# Shaping an antibody interface against thymidylate kinase

The target is thymidylate kinase from the Terrabacteria group: MGGLLITFEGPEGCGKTTMARWLAGTLQEKGLRVLLTREPGGTPLGEAIRELLHAHEQAEMVARAEALLFCAARAQLVERVIRPFLMAGGIVISDRYADSTLAYQGYGRGLDLEELRRLNRFATGGLQPDLTFLLDVEVEQGLARRRASGEAWTRLDAMDLAFHQRVREGYLALAAAEPARWVVIDASQPMEAVQAAIRAHLADRLGLRIE

The starting antibody Fv, numbered sequentially along each chain, is: VH: DVQLQESGPSLVKPSQTLSLTCSVTGDSITILFWSWIRKFPGNRLEYMGYVRNPPVKYYNPSLKSRISITRDTSKNQYYLDLNSVTTEDTATYYCANAGAPYWGQGTLVTVSA VL: DIVLTQSPATLSVTPGNSVSLSCRASQSIYINLHWYQQKSHESPRLLIKYADELLSGIPSRFSGSGSGTDFTLSINSVETEDFGMYFCQQEYGQSITFGGGTKLEIK

Structure prediction before any mutation:
């Protein structure tokens, strides 16, 4: 296949969107074909699902329903957008992917991890990232950045501090279990330092030099 | 910096094959997607296709099996062949890096008897 | 395929005034929308990538905005060197497509 799937993961306010956009632009300037997408979303169906998942009116959504909605959006995105772009030899950068379900619905909400892994495999058809950046930041710092951002406060943002701490700890555990695929980046650093770390790991892990 | 330059005939007769060459100079590592784009009279742009290294090909379905894009890495060149041309293939042809900032100067090809 | 519709087709402006050019996608493409400028007798030049990121060397009077289906290119205080064609382009669908273009000309 000739394409690469690169994903960004992390707790709220860790800078995933900013770094994903920066990386996509930087790789495109090097003459690579790069598609930038996000989860939930990235398709008409996925954007409608995103509205449901973020709505405060759905505060009583059970964790299973939440996981199934994320995976429905994911299945549509993989089949209609990600896989075709990878088959055409392009690079896909996704702001969140299947690992988010393990972190949020697994570690955060308490669902069984083995069941969620089976669900992810079904939803993605087995498509795994070639490289995943975990942008790690202290939960309180990340939430403070989210409040300062001016973006709408979502239903998931409104979950309590203990939930967000379980999510962060879940991400660290996932990264430790697969060090060949994950890279942990200290996202409390200045933007330039985060960018430099990403560049170094792209060169080391994928042979992509962007300087 | 990367520079691209098109070369080839400016006039081609209907039913013939249009053949163009793109010569690439500068940092060739940034040219992974070797593409052709054309601009018709009336300013419509059409993305024709690309070839990538390692080899993956994409051709615009509207051109079906008429198009072939190939490369010669030893010469830092790539080529467009468009078979069975008609007057509707009259356009300015550009070589470009797919979706990227590097474009050739363009060459006008007129198809007429 | 994803159709990009640009409006207006032609925009006449006096240098010094500001303008906005529209590009609408037939379905959501998130932010995978790029803007090109083409002056007379020149090749297209990429101005903006991913809806709002200016390429290095592009004057700050250019800006982009939008997400989903509706995108805008804005030029604050148009200069005489800005006249020419402007195209939007998407690479989200299975085919790479361009909009029909907007011609920016002196009033």
């Amino acid at each position: 296949m000739g394409g690469l799937l690169i994903t960004f993961e992390g707790p709220e306010g860790c800078g995933k969107t900013t770094m994903a956009r920066w990386l996509a632009g930087t790789l495109q300037e090097k003459g690579l074909r790069v598609l930038l997408t996000r989860e939930p979303g990235g398709t008409p169906l996925g954007e409608a699902i995103r509205e449901l998942l973020h709505a405060h009116e759905q505060a009583e959504m059970v964790a299973r329903a939440e996981a199934l909605l994320f995976c429905a959006a994911r299945a549509q995105l993989v089949e209609r957008v990600i896989r075709p772009f990878l088959m055409a030899g392009g690079i896909v950068i996704s702001d969140r992917y299947a690992d988010s379900t393990l972190a949020y619905q697994g570690y955060g909400r308490g669902l069984d991890l083995e069941e969620l892994r089976r669900l992810n495999r079904f939803a993605t058809g087995g498509l795994q990232p070639d490289l995943t950046f975990l942008l790690d930041v202290e939960v309180e710092q990340g939430l403070a950045r989210r409040r300062a951002s001016g973006e709408a406060w979502t239903r998931l943002d409104a979950m309590d501090l203990a939930f967000h701490q379980r999510v962060r700890e879940g991400y660290l555990a996932l990264a430790a279990a697969e060090p060949a695929r994950w890279v942990v980046i200290d996202a409390s650093q200045p933007m330039e330092a985060v960018q430099a770390a990403i560049r170094a790991h792209l060169a080391d892990r994928l042979g992509l030099r962007i300087e | 910096d990367v520079q691209l330059q098109e070369s080839g005939p400016s006039l081609v007769k209907p039913s013939q094959t249009l053949s163009l060459t793109c010569s690439v100079t500068g940092d060739s590592i940034t040219i992974l997607f070797w593409s052709w784009i054309r601009k018709f009279p009336g300013n419509r742009l059409e993305y024709m296709g690309y070839v990538r290294n390692p080899p993956v090909k994409y051709y615009n379905p509207s051109l079906k099996s008429r198009i072939s894009i190939t490369r010669d890495t030893s010469k830092n060149q790539y080529y467009l062949d468009l078979n069975s041309v008609t007057t509707e293939d009259t356009a300015t042809y550009y070589c470009a890096n797919a979706g990227a900032p590097y474009w050739g100067q363009g060459t006008l090809v007129t198809v007429s008897a | 395929d994803i159709v990009l519709t640009q409006s207006p087709a032609t925009l006449s402006v006096t240098p010094g005034n500001s303008v906005s050019l529209s590009c609408r996608a037939s379905q959501s493409i998130y932010i995978n929308l790029h803007w090109y400028q083409q002056k007379s007798h020149e090749s297209p030049r990429l101005l903006i990538k991913y809806a709002d990121e200016l390429l290095s060397g592009i004057p700050s009077r250019f800006s982009g905005s939008g997400s989903g289906t509706d995108f805008t290119l804005s030029i604050n205080s148009v200069e005489t060197e800005d006249f020419g064609m402007y195209f939007c382009q998407q690479e989200y669908g299975q085919s790479i497509t361009f909009g029909g273009g907007t011609k920016l000309e002196i009033k």

All structures and binding changes here are computed predictions, unconfirmed by measurement.

## The loops around target residues R21 to R38

Step 1 combines heavy Y50F, light N32M and light Y50H, which are expected to lower affinity greatly. In the starting design, these three side chains hydrogen bond to the target backbone: heavy Y50 at A88, light N32 at L36 and light Y50 at V34. Phenylalanine and methionine lack the groups that make those bonds, and histidine is shorter than tyrosine. Lost hydrogen bonds are thus a plausible cause, but the variant cannot be placed reliably on the target, so its contacts are unknown. The starting design remains the parent, the best design so far.

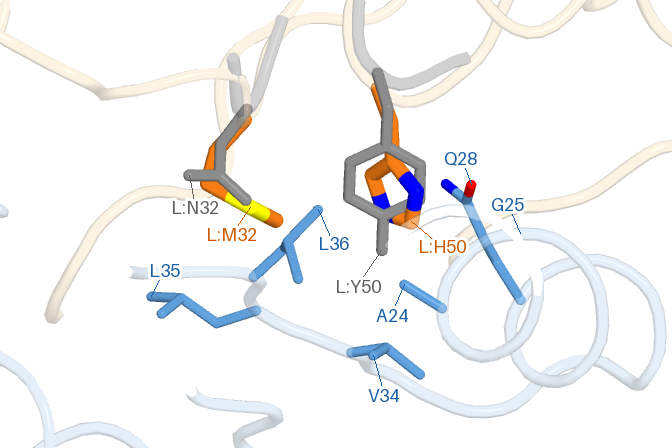
Light Y50H and N32M are overlaid on the parent's pose near target Q28, V34 and L36, with old side chains gray, new ones orange and target residues blue. Here and below, any dashes link polar atoms that lie close in one sampled model; the text counts only contacts that most of the models share.

In step 2, with light I31F and Q94L in place, predicted binding is stronger than for the parent. Light F31 lies against target R21 and L36, as the isoleucine does. Light Q94 only grazes target P84, whereas leucine packs against P84 and F85 and its backbone hydrogen bonds to target R33. A nonpolar side chain probably suits those two rings, although neither mutation is tested alone. Both are carried forward, despite the loss of heavy-chain hydrogen bonds to target G2 and A88.

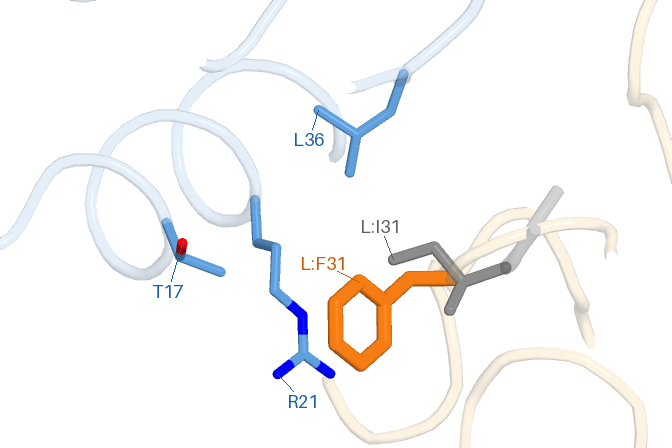
Light I31F is shown with target T17, R21 and L36.

Step 3 introduces heavy R52K, heavy A98G and light E53Q, and the variant is predicted to outperform the parent. In CDR-L2, light Q53 hydrogen bonds to the backbone of target R21, where the glutamate reaches that of W22. Heavy K52 makes less contact with target G89 than arginine does, and heavy position 98 stays marginal. These contacts do not readily explain the gain. All three mutations join the parent.

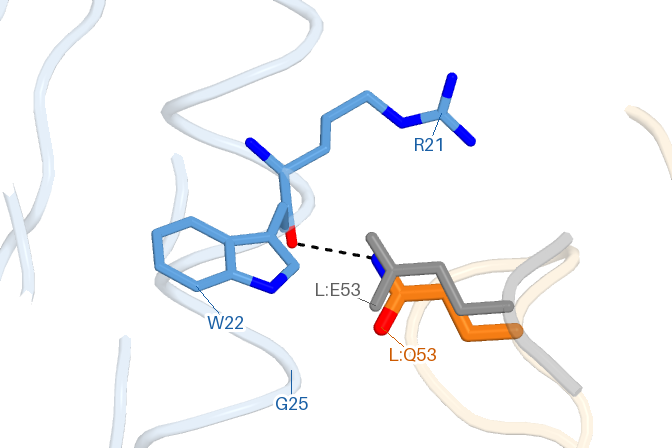
Light E53Q is shown with target R21, W22 and G25.

For step 4, heavy L32P, F33T and K52G, the computed outcome is essentially no change. In CDR-H1, proline keeps the contact with target L32, while threonine holds target R33 but lets go of L32. Glycine gives up the lysine's faint contact with target G89. Target R33 loses its hydrogen bond to heavy Y50 and finds heavy Y47 and the heavy G98 backbone instead, which may compensate. The parent is kept.

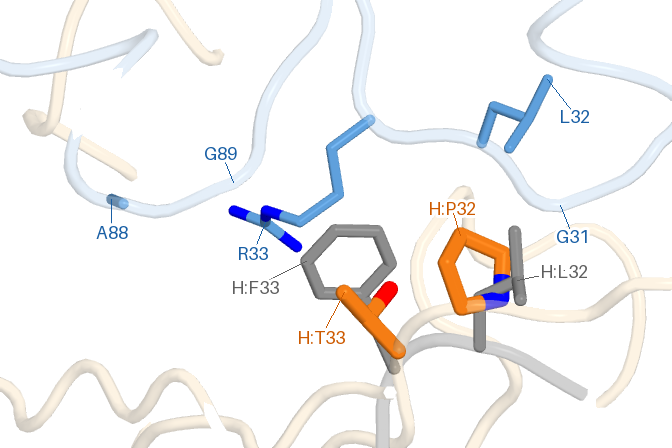
Heavy F33T and L32P are shown with target G31, L32, R33 and G89.

## The light-chain tyrosines

If light Y30L and Y50L are made, as in step 5, predicted binding is poorer. In CDR-L1, light L30 retains target T37 and R38 but trades L36 for G42. In CDR-L2, light L50 retains target A24 and Q28 and gains a backbone hydrogen bond to R21, but loses G25 and the bond to the V34 backbone. Leucine seems to lack the reach, flat face or hydroxyl needed along this target strand, at one position or both. Both tyrosines stay.

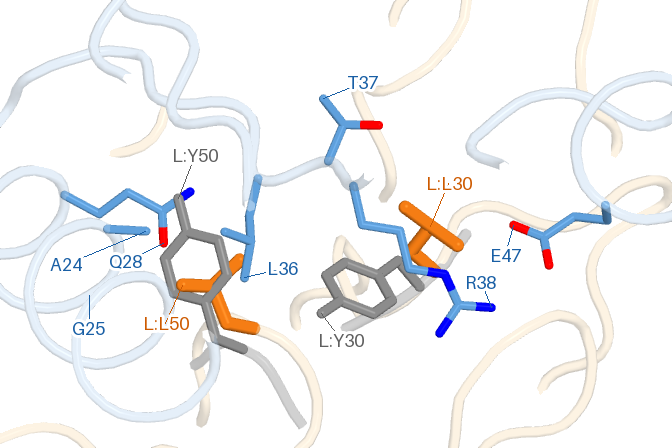
Light Y50L and Y30L are shown with target A24, G25, Q28, L36, T37 and R38.

Step 6, heavy K52Q with light Y92T, makes the antibody bind worse in the prediction. Light Y92, in CDR-L3, lays its ring against target L35, G42 and V81, and hydrogen bonds to T37 and the G42 backbone. The short threonine reaches only target L35. Heavy position 52 is peripheral with either side chain, so the missing tyrosine is the likelier cause. Neither mutation is kept.

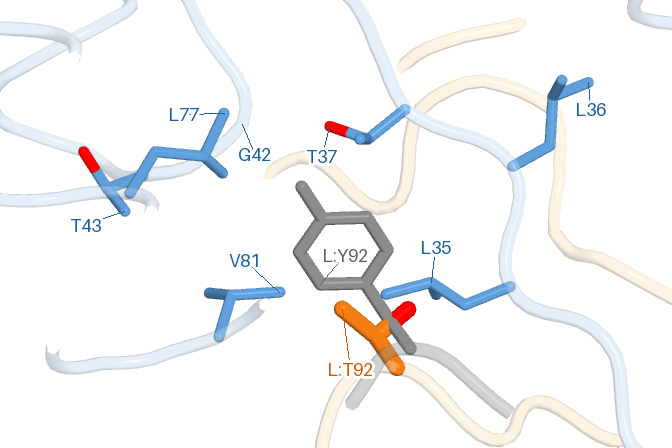
Light Y92T is shown with target L35, T37, G42 and V81.

Step 7 brings heavy K52G, heavy G99S and light Y92W, which together are expected to lower affinity. Tryptophan covers target L35, T37, G42 and V81 but forms none of the tyrosine's hydrogen bonds. Heavy S99, in CDR-H3, adds packing against target Q28, and heavy G52 falls out of contact. Since heavy K52G is tolerated within step 4, a reasonable inference is that bulk at light 92 cannot replace a well-placed hydroxyl. The parent is unchanged.

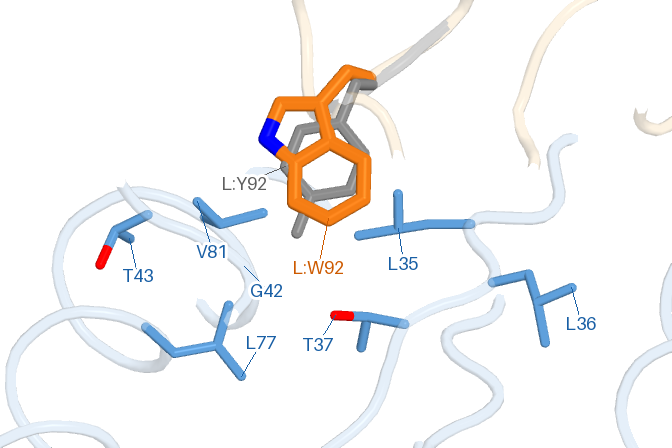
Light Y92W is shown with target L35, T37, G42 and V81.

## The heavy-chain edge and target R33

In step 8, with heavy L32K and light I96D in place, modelled binding is about the same as for the parent. The lysine contacts target K30 and G31 instead of L32. The aspartate forms a salt bridge with target R33, which the isoleucine only brushes, while heavy Y50 loses its hydrogen bond to that arginine. Charged groups must shed water to pair, and that cost, along with the exchange of partners, may cancel the benefit. Both mutations are set aside.

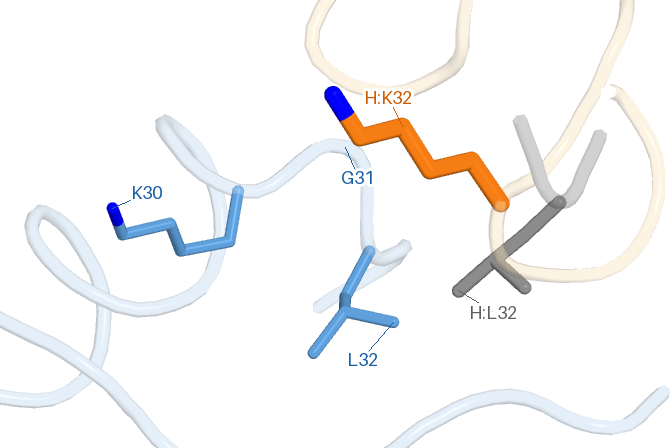
Heavy L32K is shown with target K30, G31 and L32.

The step 9 variant, heavy V56K with G99S, is predicted to perform on par with the parent. In CDR-H2, lysine preserves the valine's contact with target A88, adds G89 and hydrogen bonds to the M87 backbone. Serine again rests against target Q28, while heavy L32 slips off target L32. Fixing a flexible side chain in place costs entropy, which may be why the added contacts bring so little. The parent stands.

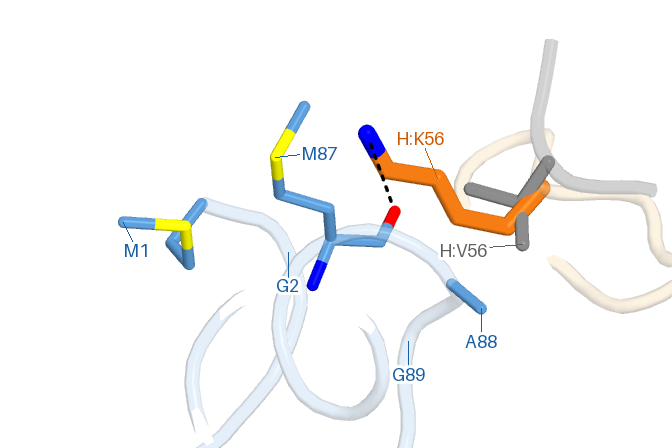
Heavy V56K is shown with target M87, A88 and G89.

## CDR-L1, CDR-L3 and the neighbouring heavy loops

For step 10, light Y30W and E91S, the computed outcome is an improvement in binding. Tryptophan keeps the tyrosine's contacts with target L36, T37 and R38 and extends to T17 and D95. At light 91, both glutamate and serine only skim the target around R33 and L35. The broader ring is a plausible source of the gain, consistent with the leucine result in step 5, but removing a poorly paired charge may also help. Both mutations enter the parent.

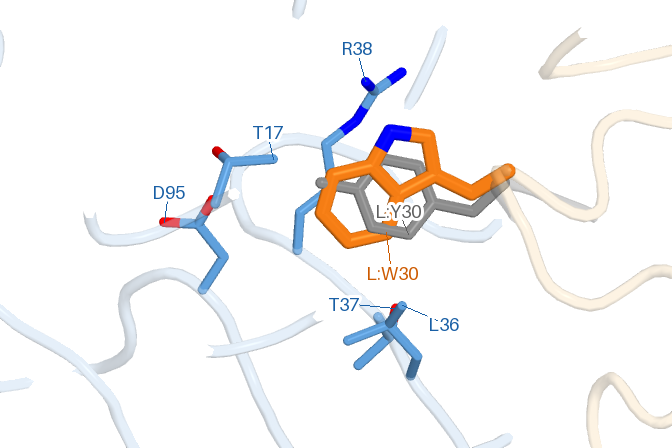
Light Y30W is shown with target T17, L36, T37, R38 and D95.

If heavy L32F and light Y92F are made, as in step 11, binding is expected to be poorer. Heavy F32 gains packing on target K30, G31 and L32. Light F92 still meets target L35, G42 and V81, but loses the T37 contact and the hydrogen bonds to T37 and G42. Threonine, tryptophan and phenylalanine all forfeit these bonds, and all appear in variants predicted to be weaker. This points to the tyrosine hydroxyl, although each comes with other mutations. The parent is retained.

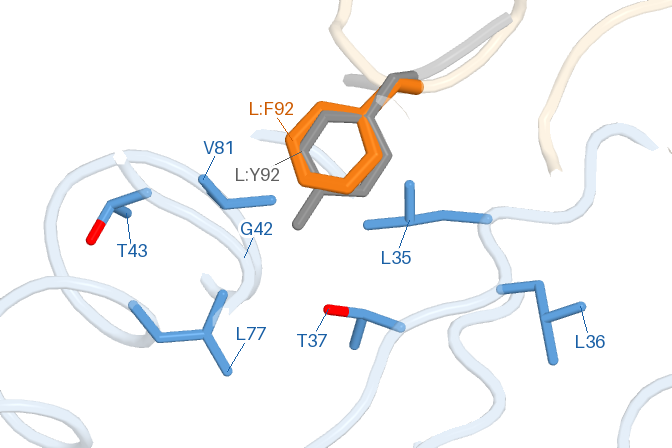
Light Y92F is shown with target L35, T37, G42 and V81.

Step 12, heavy V56N with G99S, gives an antibody predicted to bind much like the parent. Asparagine, like lysine before it, keeps target A88 and adds G89 and a hydrogen bond to the M87 backbone. Heavy position 99 stays at the fringe, near target Q28. Extra contact with the target loop around G89 again seems to be worth little, and neither mutation is adopted.

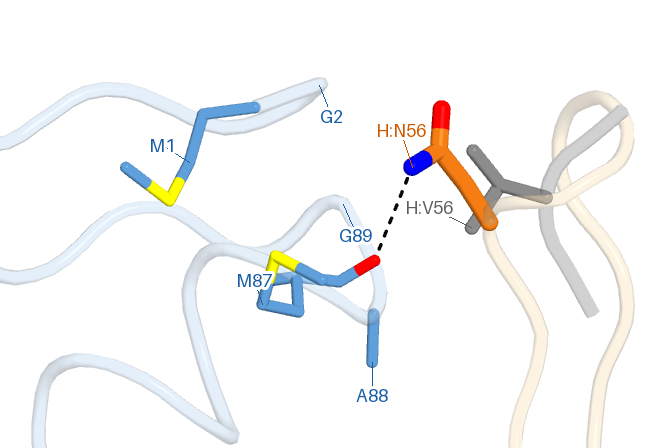
Heavy V56N is shown with target M87, A88 and G89.

Step 13 pairs heavy G99S with light I96D and is expected to leave affinity intact. The serine's backbone hydrogen bonds to target Q28, which the glycine hardly reaches in this parent. The aspartate replaces packing against target R33 with a salt bridge. Arginine offers both a hydrocarbon stem and a charged tip, and engaging either appears to serve about equally here. The parent stays.

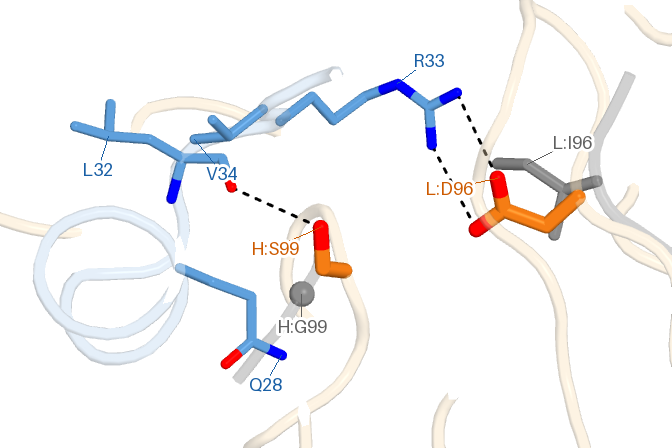
Heavy G99S and light I96D are shown with target Q28, L32, R33 and V34.

In step 14, with light S91E and G93V in place, predicted binding is weaker than for the parent. Unlike the loosely engaged serine, glutamate packs against target R33 and F85 and forms a salt bridge with R33. Valine, however, loses the glycine's backbone hydrogen bond to target R33 and only grazes R80. A branched residue may distort CDR-L3, or the restored charge may cost more than it returns; this pair cannot separate the two. Both are discarded.

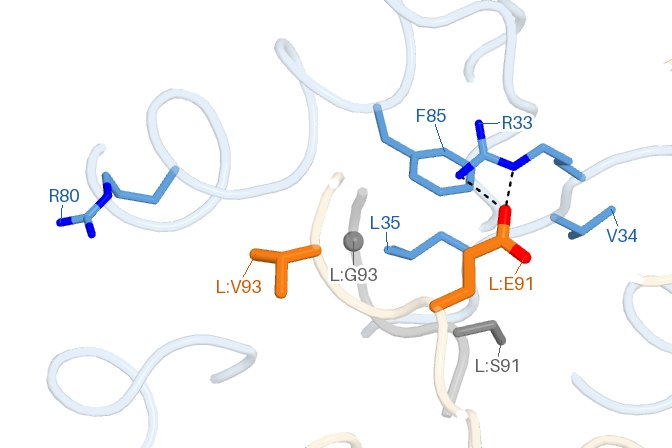
Light S91E and G93V are shown with target R33, L35, R80 and F85.

## The whole interface

The best design is the one from step 10, carrying heavy R52K and A98G with light Y30W, I31F, E53Q, E91S and Q94L. It is predicted to bind far better than the start, and its interface is modelled with confidence.

Its sequence is: VH: DVQLQESGPSLVKPSQTLSLTCSVTGDSITILFWSWIRKFPGNRLEYMGYVKNPPVKYYNPSLKSRISITRDTSKNQYYLDLNSVTTEDTATYYCANGGAPYWGQGTLVTVSA VL: DIVLTQSPATLSVTPGNSVSLSCRASQSIWFNLHWYQQKSHESPRLLIKYADQLLSGIPSRFSGSGSGTDFTLSINSVETEDFGMYFCQQSYGLSITFGGGTKLEIK

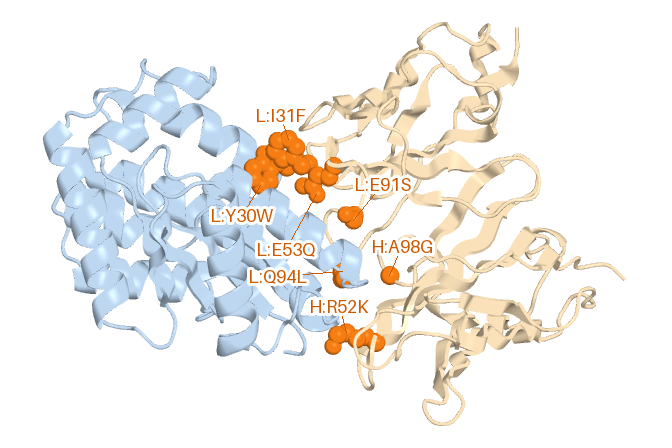
The final complex is shown with the target pale blue, the antibody pale orange and the side chains that differ from the start as orange spheres.

The predictions favor aromatic light-chain residues along the target strand from V34 to R38. That means a broad ring at light 30, a tyrosine at light 50 that bonds to the target V34 backbone, and a tyrosine at light 92 whose hydroxyl reaches target T37 and G42. They also favor a nonpolar residue at light 94, against target P84 and F85, together with phenylalanine at light 31, against target R21. Around these, light N32 bonds to the target L36 backbone, and light K49 and D52 pair with target E29 and R21, although those two charges are never varied.

Heavy positions 32, 33, 52, 56 and 99 and light 96 appear tolerant, and added polar contacts there bring no clear predicted gain. The predictions argue against replacing light Y92, shrinking light 30 and 50 together, removing several hydrogen bonds to the target backbone at once, or combining glutamate at light 91 with valine in place of light G93. Since every step changes several residues, each single-position preference remains an inference.